# Reshaping a helical minibinder against V-type ATPase subunit F

The starting design is a 93-residue, four-helix minibinder that lies across a largely hydrophobic face of its target, subunit F of the V-type H+-transporting ATPase from Nitrososphaerota. Every structure and binding outcome here is computed rather than measured.

Target: MKILALGTRAFVSGFMLSGVNGVEVSNSSDALKQIQSLVTDKEIGLILISSDMAEPIYDEITDIRSQHPVPLIYQIPTPGSKTEEVDYRELIKKVLKM

Starting binder: DKNIPRSAIKIAINLRQFASEGAYSLFSEEELEEMIRKAKRAARSYYRRYKREVERSGRDDSPEAEALWSALRAALITVLLLRAILKAKREKQ

Here is the predicted structure of the unmutated complex.
Amino acid sequence: MKILALGTRAFVSGFMLSGVNGVEVSNSSDALKQIQSLVTDKEIGLILISSDMAEPIYDEITDIRSQHPVPLIYQIPTPGSKTEEVDYRELIKKVLKM
Amino acid sequence: DKNIPRSAIKIAINLRQFASEGAYSLFSEEELEEMIRKAKRAARSYYRRYKREVERSGRDDSPEAEALWSALRAALITVLLLRAILKAKREKQ
Repeated sequence: MKILALGTRAFVSGFMLSGVNGVEVSNSSDALKQIQSLVTDKEIGLILISSDMAEPIYDEITDIRSQHPVPLIYQIPTPGSKTEEVDYRELIKKVLKM
Repeated sequence: DKNIPRSAIKIAINLRQFASEGAYSLFSEEELEEMIRKAKRAARSYYRRYKREVERSGRDDSPEAEALWSALRAALITVLLLRAILKAKREKQ
């Protein structure tokens, strides 16, 4: 079972060493086409997409979620956006034992 | 509207709420544990490289440091998501 990151090169490249395969798309319209294809692939359990990529196609993604409970399509806050309020120093200590 | 939920912990909770039955049934506990170990190793690698770059350049905002930080963020988010799925799977027992 696979986890995919869908987005720009900058977004997907960060997942490479983590075992999350990247699918590069140039814009939200292409992202939607990829999601529509990917939801028929039974080996995919989770699709990660950045919030800025998902926002223009939010309604379409919502419809897909209602029709396809798997794969899960999960929106991740765009890095550096003001909607991201995570204490990464605490998280680093917790996850990495530092 | 600018009042949206804003945390990695919120992301993990949303995953559990929306796909707990589907997501945890698709991943074995062994797969999740292996993926978590791999994501943690990647986060550790990115963090060490980030620290070396900051020490080398004297800056934490260079393009190189920012790229490494972004990759670290991706790895940490991956760990959080996988732990949420694993927790949901264990609670099903």

Binder helix 1 runs along the target strand carrying L72 and Y74, and helix 3 covers target L17 and S18. Helix 4 reaches both the target helix bearing G14 and F15 and the C-terminal one bearing Y88, L91 and I92.

## Trial 1: K38R, S70T, L72V

With K38R, S70T and L72V in place, predicted binding rises. Threonine's extra methyl may help position 70 reach target A10, while the smaller valine still meets target I92. R38 engages target S18 less than lysine did, so the source of the gain is unclear. All three are carried forward.

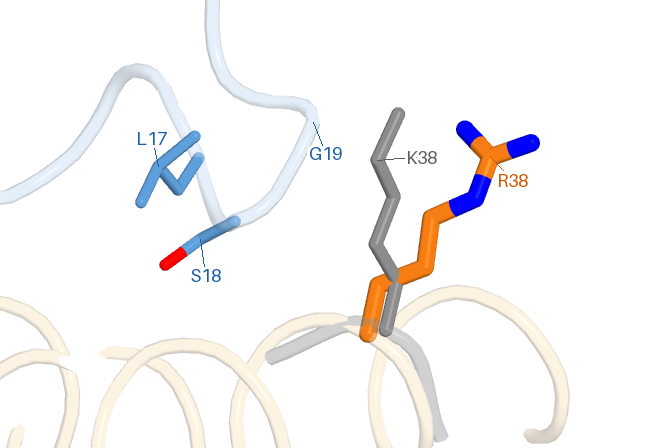
K38R beside target L17, S18 and G19, with the old side chain gray, the new one orange and target residues blue. Each close-up shows one of several predicted models, with close polar atoms joined by dashes; the text goes by what most predictions agree on, which may be fewer bonds.

## Trial 2: P5R, R73W, L80F

With P5R, R73W and L80F, the modelled complex seems more loosely bound. In the binder's N-terminal loop, P5 rests against target E90, L91 and K94, whereas arginine finds no lasting partner. On helix 4, W73 trades target P79 for I92, and F80 trades target L91 for V95. Losing the compact proline's packing is one plausible cost.

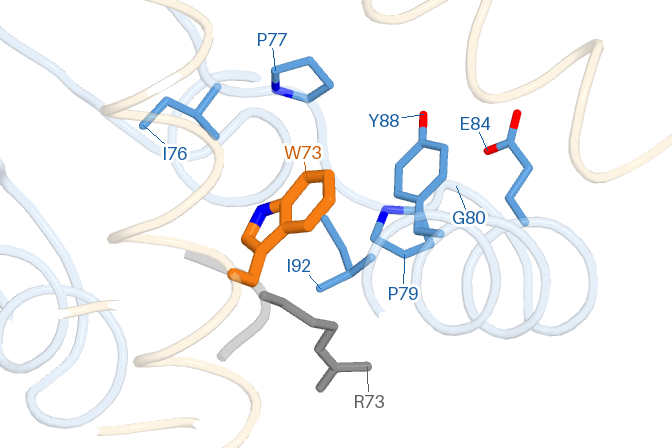
R73W among target P79, E84, Y88 and I92.

## Trial 3: F18Y, Y46Q, V72R

If F18Y, Y46Q and V72R are engineered in, the target is expected to find a far looser partner. No reliable bound arrangement emerges. Previously, binder F18 lay against target L46, L72 and Y74, binder Y46 against target L17, and binder V72 against target I92. Each substitution adds polarity at a greasy contact, which probably hurts.

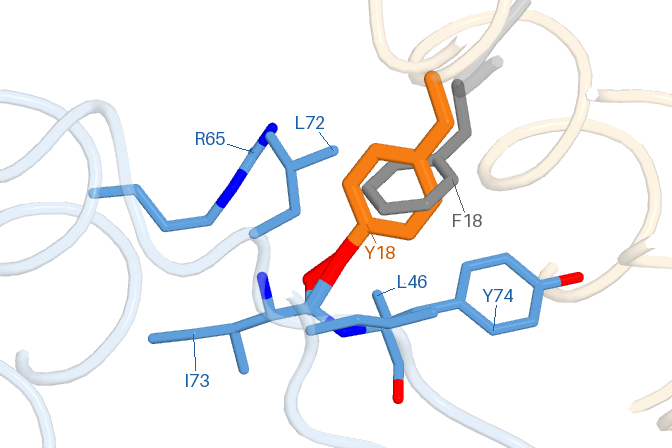
F18Y near target L46, L72 and Y74.

## Trial 4: K2R, P5R, W69F

The K2R, P5R, W69F variant is predicted to bind worse than the best design so far. Neither loop arginine settles on the target. On helix 4, the smaller F69 keeps target Y88 and I92 but lets go of R89. As in trial 2, binder S7 loses its hydrogen bond to the target D87 backbone, suggesting that proline helps position this stretch.

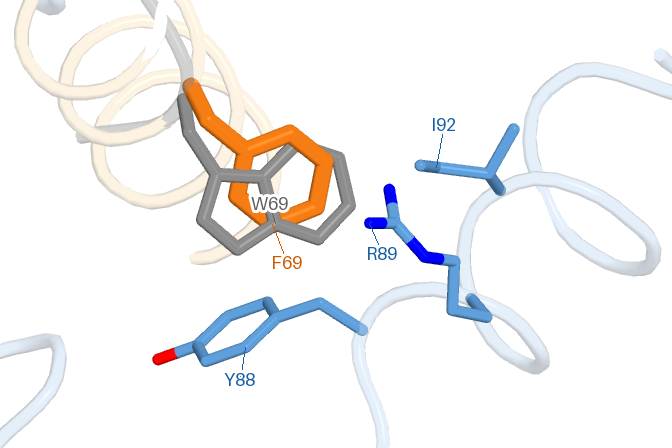
W69F beside target Y88, R89 and I92.

## Trial 5: L15H, Y47W, R73L, I77L

When it comes to L15H, Y47W, R73L and I77L, computed binding gets much worse. The original side chains touch target Y74 from helix 1, target I92 and M98 from helix 3, and target I76, P79 and Y88 from helix 4. With all three helices altered and no trustworthy placement, the cause cannot be localized.

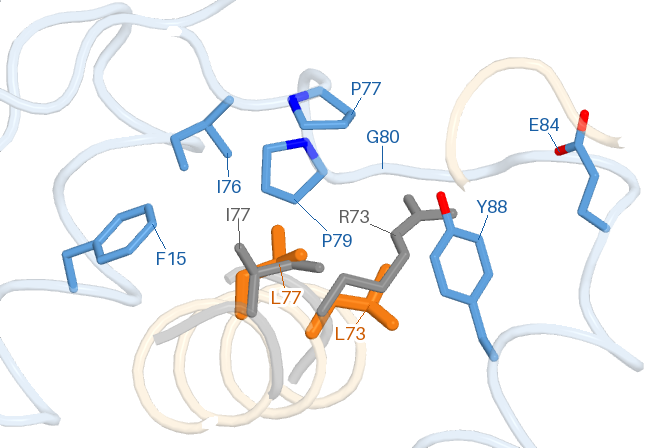
R73L and I77L near target I76, P79 and Y88.

## Trial 6: P5R, A23W, L76V

With P5R, A23W and L76V in place, predicted binding falls steeply, and the binder's position becomes uncertain. Binder L76 had nestled among target Y88, L91 and L96, which valine may be too short to span. Tryptophan could also crowd helix 2 against target L72, and the loop proline is again missing.

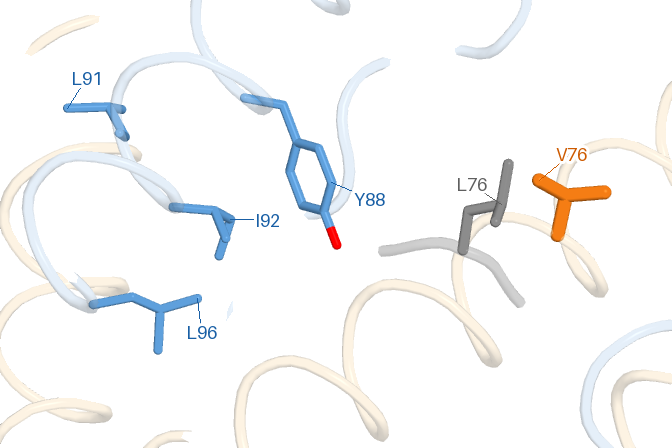
L76V among target Y88, L91, I92 and L96.

## Trial 7: A23V, Y46F, R73Q

With A23V, Y46F and R73Q, the modelled complex looks looser. V23 improves contact with target L72, and Q73 adds a hydrogen bond to the target G80 backbone. F46 still covers target L17 but lacks the hydroxyl that bonded to the target S13 backbone, and binder N14 loses its bond to target Y74. These losses may outweigh the gains.

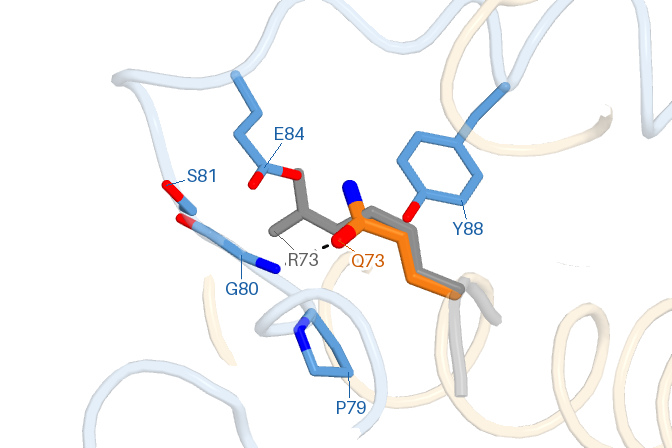
R73Q near target P79, G80 and Y88.

## Trial 8: A71Y, A74Y, I77R

Engineering in A71Y, A74Y and I77R gives the target a predicted tighter partner. All three lie on helix 4. Y71 reaches target S13 and G14, and the binder's new Y74 adds target F11 and P79 to alanine's contacts with G14 and F15. R77 lies along target P77 and Y88 and forms a salt bridge with E84. Larger side chains seem to fill unused space, and all three stay.

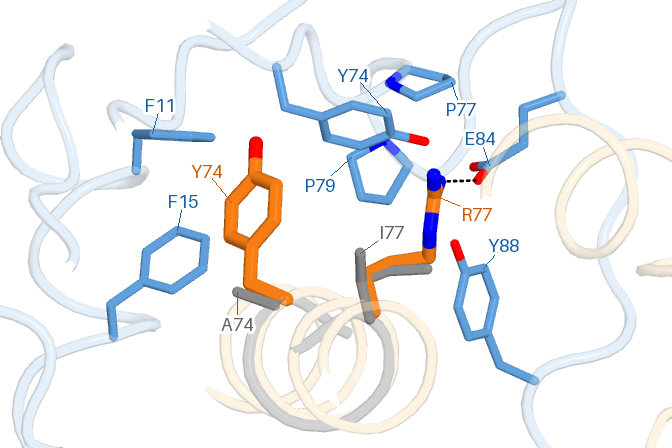
A74Y and I77R among target F11, F15, E84 and Y88.

## Trial 9: R48Y, K51L, R77L

The R48Y, K51L, R77L variant is computed to bind about as well as the best design so far, and is not adopted. On helix 3, Y48 picks up target M98 while L51 holds nothing. L77 keeps target Y88 but forfeits the salt bridge, so that charge pair is either dispensable or compensated here.

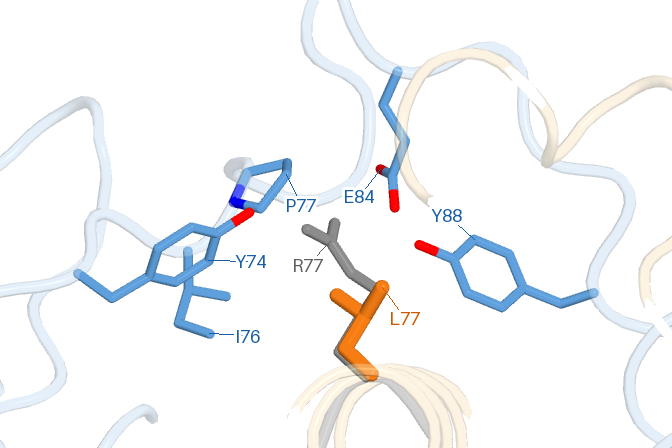
R77L beside target P77, E84 and Y88.

## Trial 10: I4T, L15P, R83S

As for I4T, L15P and R83S, predicted binding gets worse. None of the new residues keeps hold of the target. Binder I4 and R83 only grazed it, but L15 leaned on target Y74. Proline removes that contact and, lacking a backbone NH, may distort helix 1.

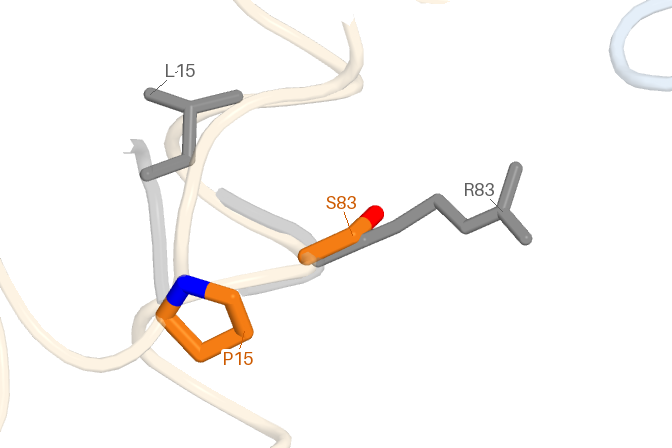
L15P and R83S, with the old binder laid onto the new pose.

## Trial 11: L15F, Y46F, R48M, L82G

With L15F, Y46F, R48M and L82G in place, predicted binding drops sharply. F15 still meets target Y74 and M48 rests on target M98, but F46 again forfeits the bond to the target S13 backbone. Glycine may also weaken helix 4. The contacts alone do not explain so large a fall.

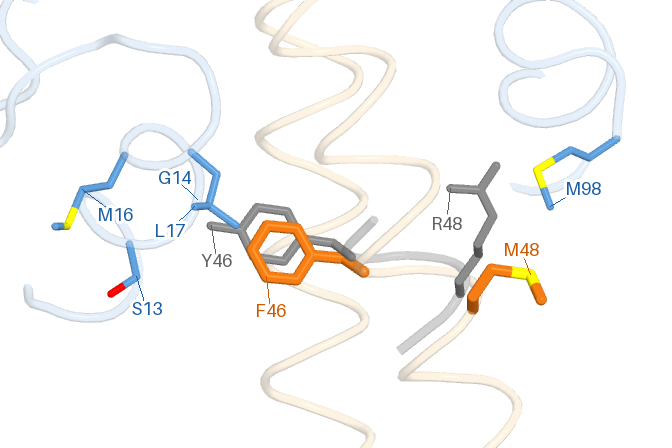
Y46F and R48M with target S13, L17 and M98.

## Trial 12: L15Y, R73Q, R77V, L82V

With L15Y, R73Q, R77V and L82V, the modelled complex seems far more loosely bound. The binder shifts, Y15 leaves target Y74, and Q73 loses target P79. Short, neutral V77 cannot pair with target E84 and only brushes Y88, while position 82 stays marginal. Helices 1 and 4 apparently lose their grip together.

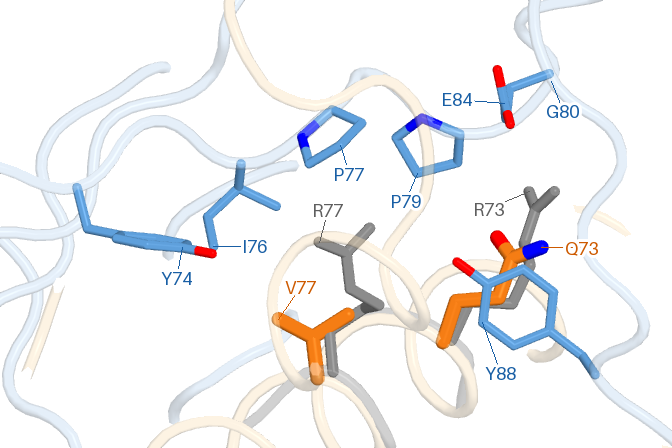
R77V and R73Q near target P79, E84 and Y88.

## Trial 13: N14V, L15M, L80F

If N14V, L15M and L80F are introduced, the target is expected to find a much looser partner. V14 touches target P77 but cannot reproduce asparagine's hydrogen bond to target Y74, and M15 leaves that ring too. F80 adds target V95, though binder V79 loses it. Weakened attachment of helix 1 is a plausible explanation.

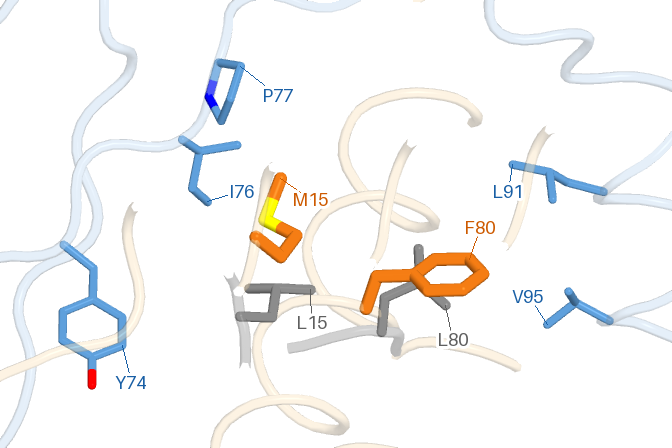
L80F and L15M with target Y74, L91 and V95.

## Trial 14: L26H, Y74I, L76K, R77K

The L26H, Y74I, L76K, R77K variant is predicted to bind far worse than the best design so far, with no dependable docked structure. Lysine brings charge where binder L76 met target L91, V95 and L96, probably a costly burial. Isoleucine removes the ring facing target F11 and F15, and histidine adds polarity near target M1 and V70.

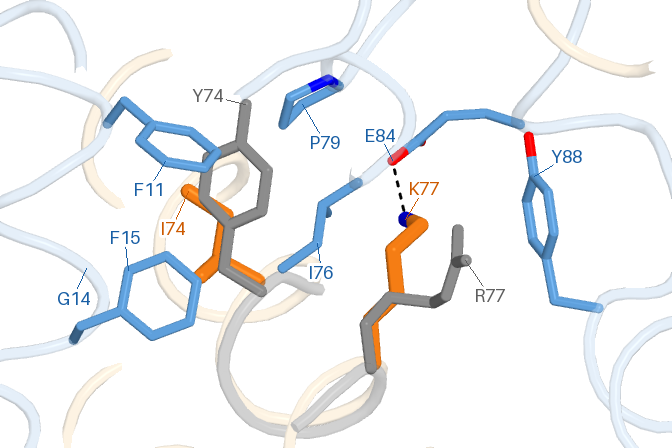
Y74I and R77K near target F11, F15, E84 and Y88.

## Trial 15: I11L, F18Y, R73K

Turning to I11L, F18Y and R73K, computed binding gets much worse. L11 trades target E84 for P77, while K73 keeps arginine's packing and pairs with target E84. Y18 gains a backbone hydrogen bond to target Y74 but leaves L46 and L72. Together with trial 3, this suggests that the hydrophobic patch accepts a hydroxyl poorly.

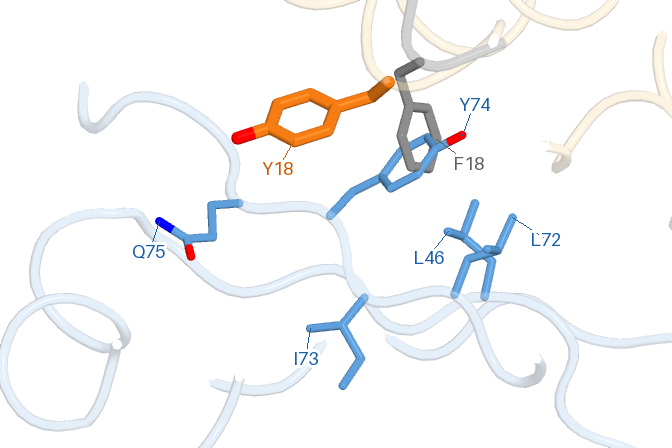
F18Y beside target L46, L72, Y74 and Q75.

## Trial 16: L15D, G22M, F27L

With L15D, G22M and F27L in place, predicted binding falls a long way. D15 hydrogen-bonds to target Y74 but replaces nonpolar packing with a charge. M22 reaches target L46 and L72, perhaps displacing binder L26, which loses target V70 and L72. In the following loop, L27 only skims the target's N-terminal patch that phenylalanine covered.

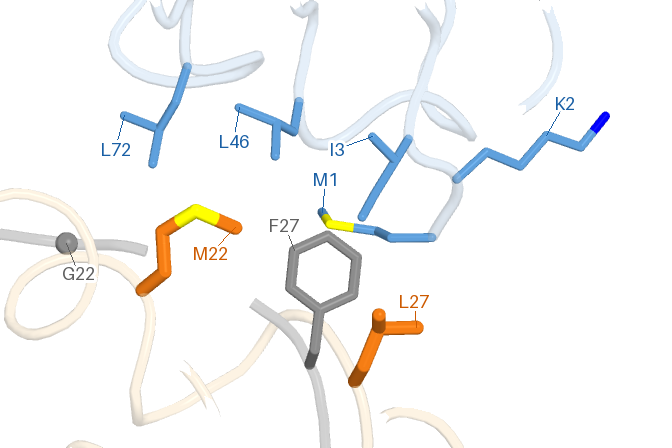
F27L and G22M near target M1, I3, L46 and L72.

## Trial 17: S7L, A39F, A75H, T78V

With S7L, A39F, A75H and T78V, the modelled complex seems more tightly bound. L7 exchanges serine's bond to the target D87 backbone for contact with target L91. From helix 3, F39 fits among target I3, F15, S18 and V20. On helix 4, H75 meets target F15 and hydrogen-bonds to S18, while V78 reaches target L48. Fuller hydrophobic packing probably helps, and all four are kept.

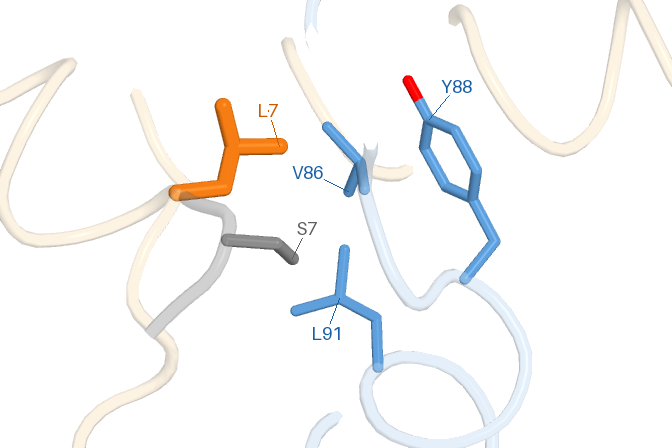
S7L near target V86, Y88 and L91, with the old binder laid onto the new pose.

## Trial 18: K10Y, E31I, Y50E, Y74I

Building in K10Y, E31I, Y50E and Y74I is predicted to make a far looser partner. Y10 finds target Y74 and Q75 but sacrifices a salt bridge to E84, and I31 loses the bond to the target M1 backbone. E50 scarcely reaches the target. Binder I74 retains most of tyrosine's contacts, so the lost polar links may share the blame.

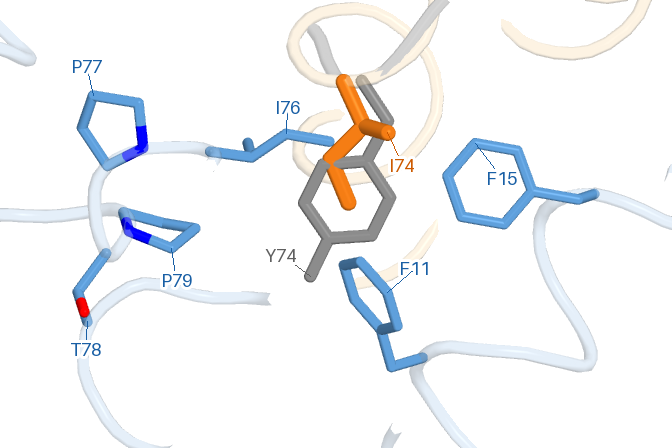
Y74I among target F11, F15, I76 and T78.

## Trial 19: D1S, L26A, R73K

The D1S, L26A, R73K variant is predicted to bind better than the best design so far, and is retained. Position 1 remains free of the target, and A26 keeps target V70 while releasing M1. K73 holds target Y88 and adds P79 and a salt bridge to E85. That pairing may help, although R73K also appeared in trial 15's steep loss.

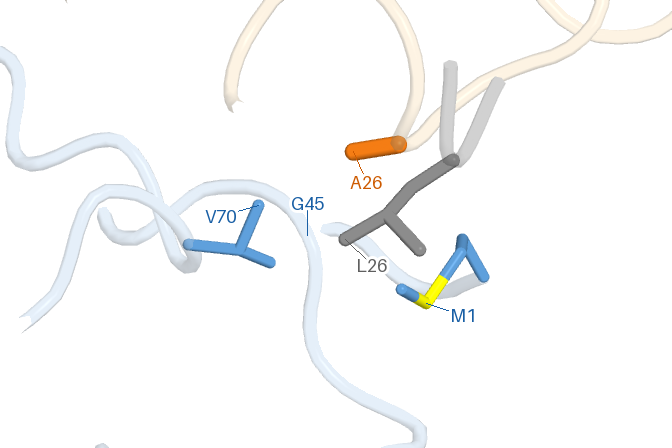
L26A beside target M1, G45 and V70.

## What this target wants

The overall best design combines trials 1, 8, 17 and 19. It has a confidently modelled interface and is predicted to bind far better than the start.

Final binder: SKNIPRLAIKIAINLRQFASEGAYSAFSEEELEEMIRRFKRAARSYYRRYKREVERSGRDDSPEAEALWTYVKYHLRVVLLLRAILKAKREKQ

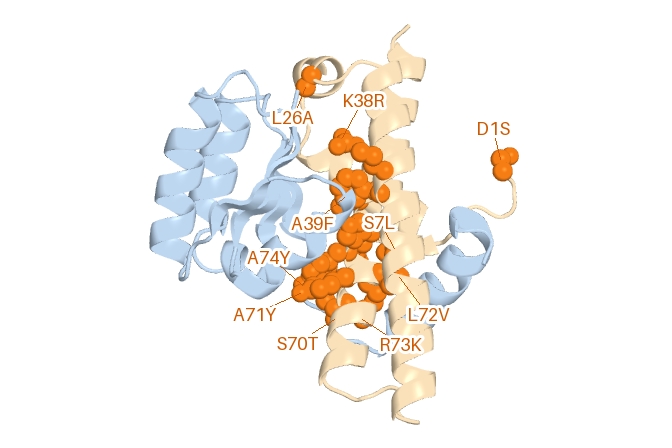
The whole final complex, target pale blue and binder pale orange, with side chains that differ from the start as orange spheres.

No substitution was tested alone, so preferences at single positions are inferences. The predictions favor large rings in place of alanines around target F11, G14, F15 and S18, supplied by binder F39, Y71, Y74 and H75. They also favor nonpolar anchors on either side: binder F18, L15 and F27 against the target's strands and N-terminus, and binder P5, L7, W69, L76 and L80 against its C-terminal helix.

Polar groups are favored where they have partners. Binder Y46 and E31 bond to the target backbone, and binder K73 and R77 pair with target E85 and E84, though leucine appears tolerable at 77.

The predictions argue against adding polarity at binder positions 18 and 76, shrinking F27 or L76, removing the Y46 hydroxyl, enlarging L80, replacing P5 or L15, and putting proline or glycine into the contacting helices.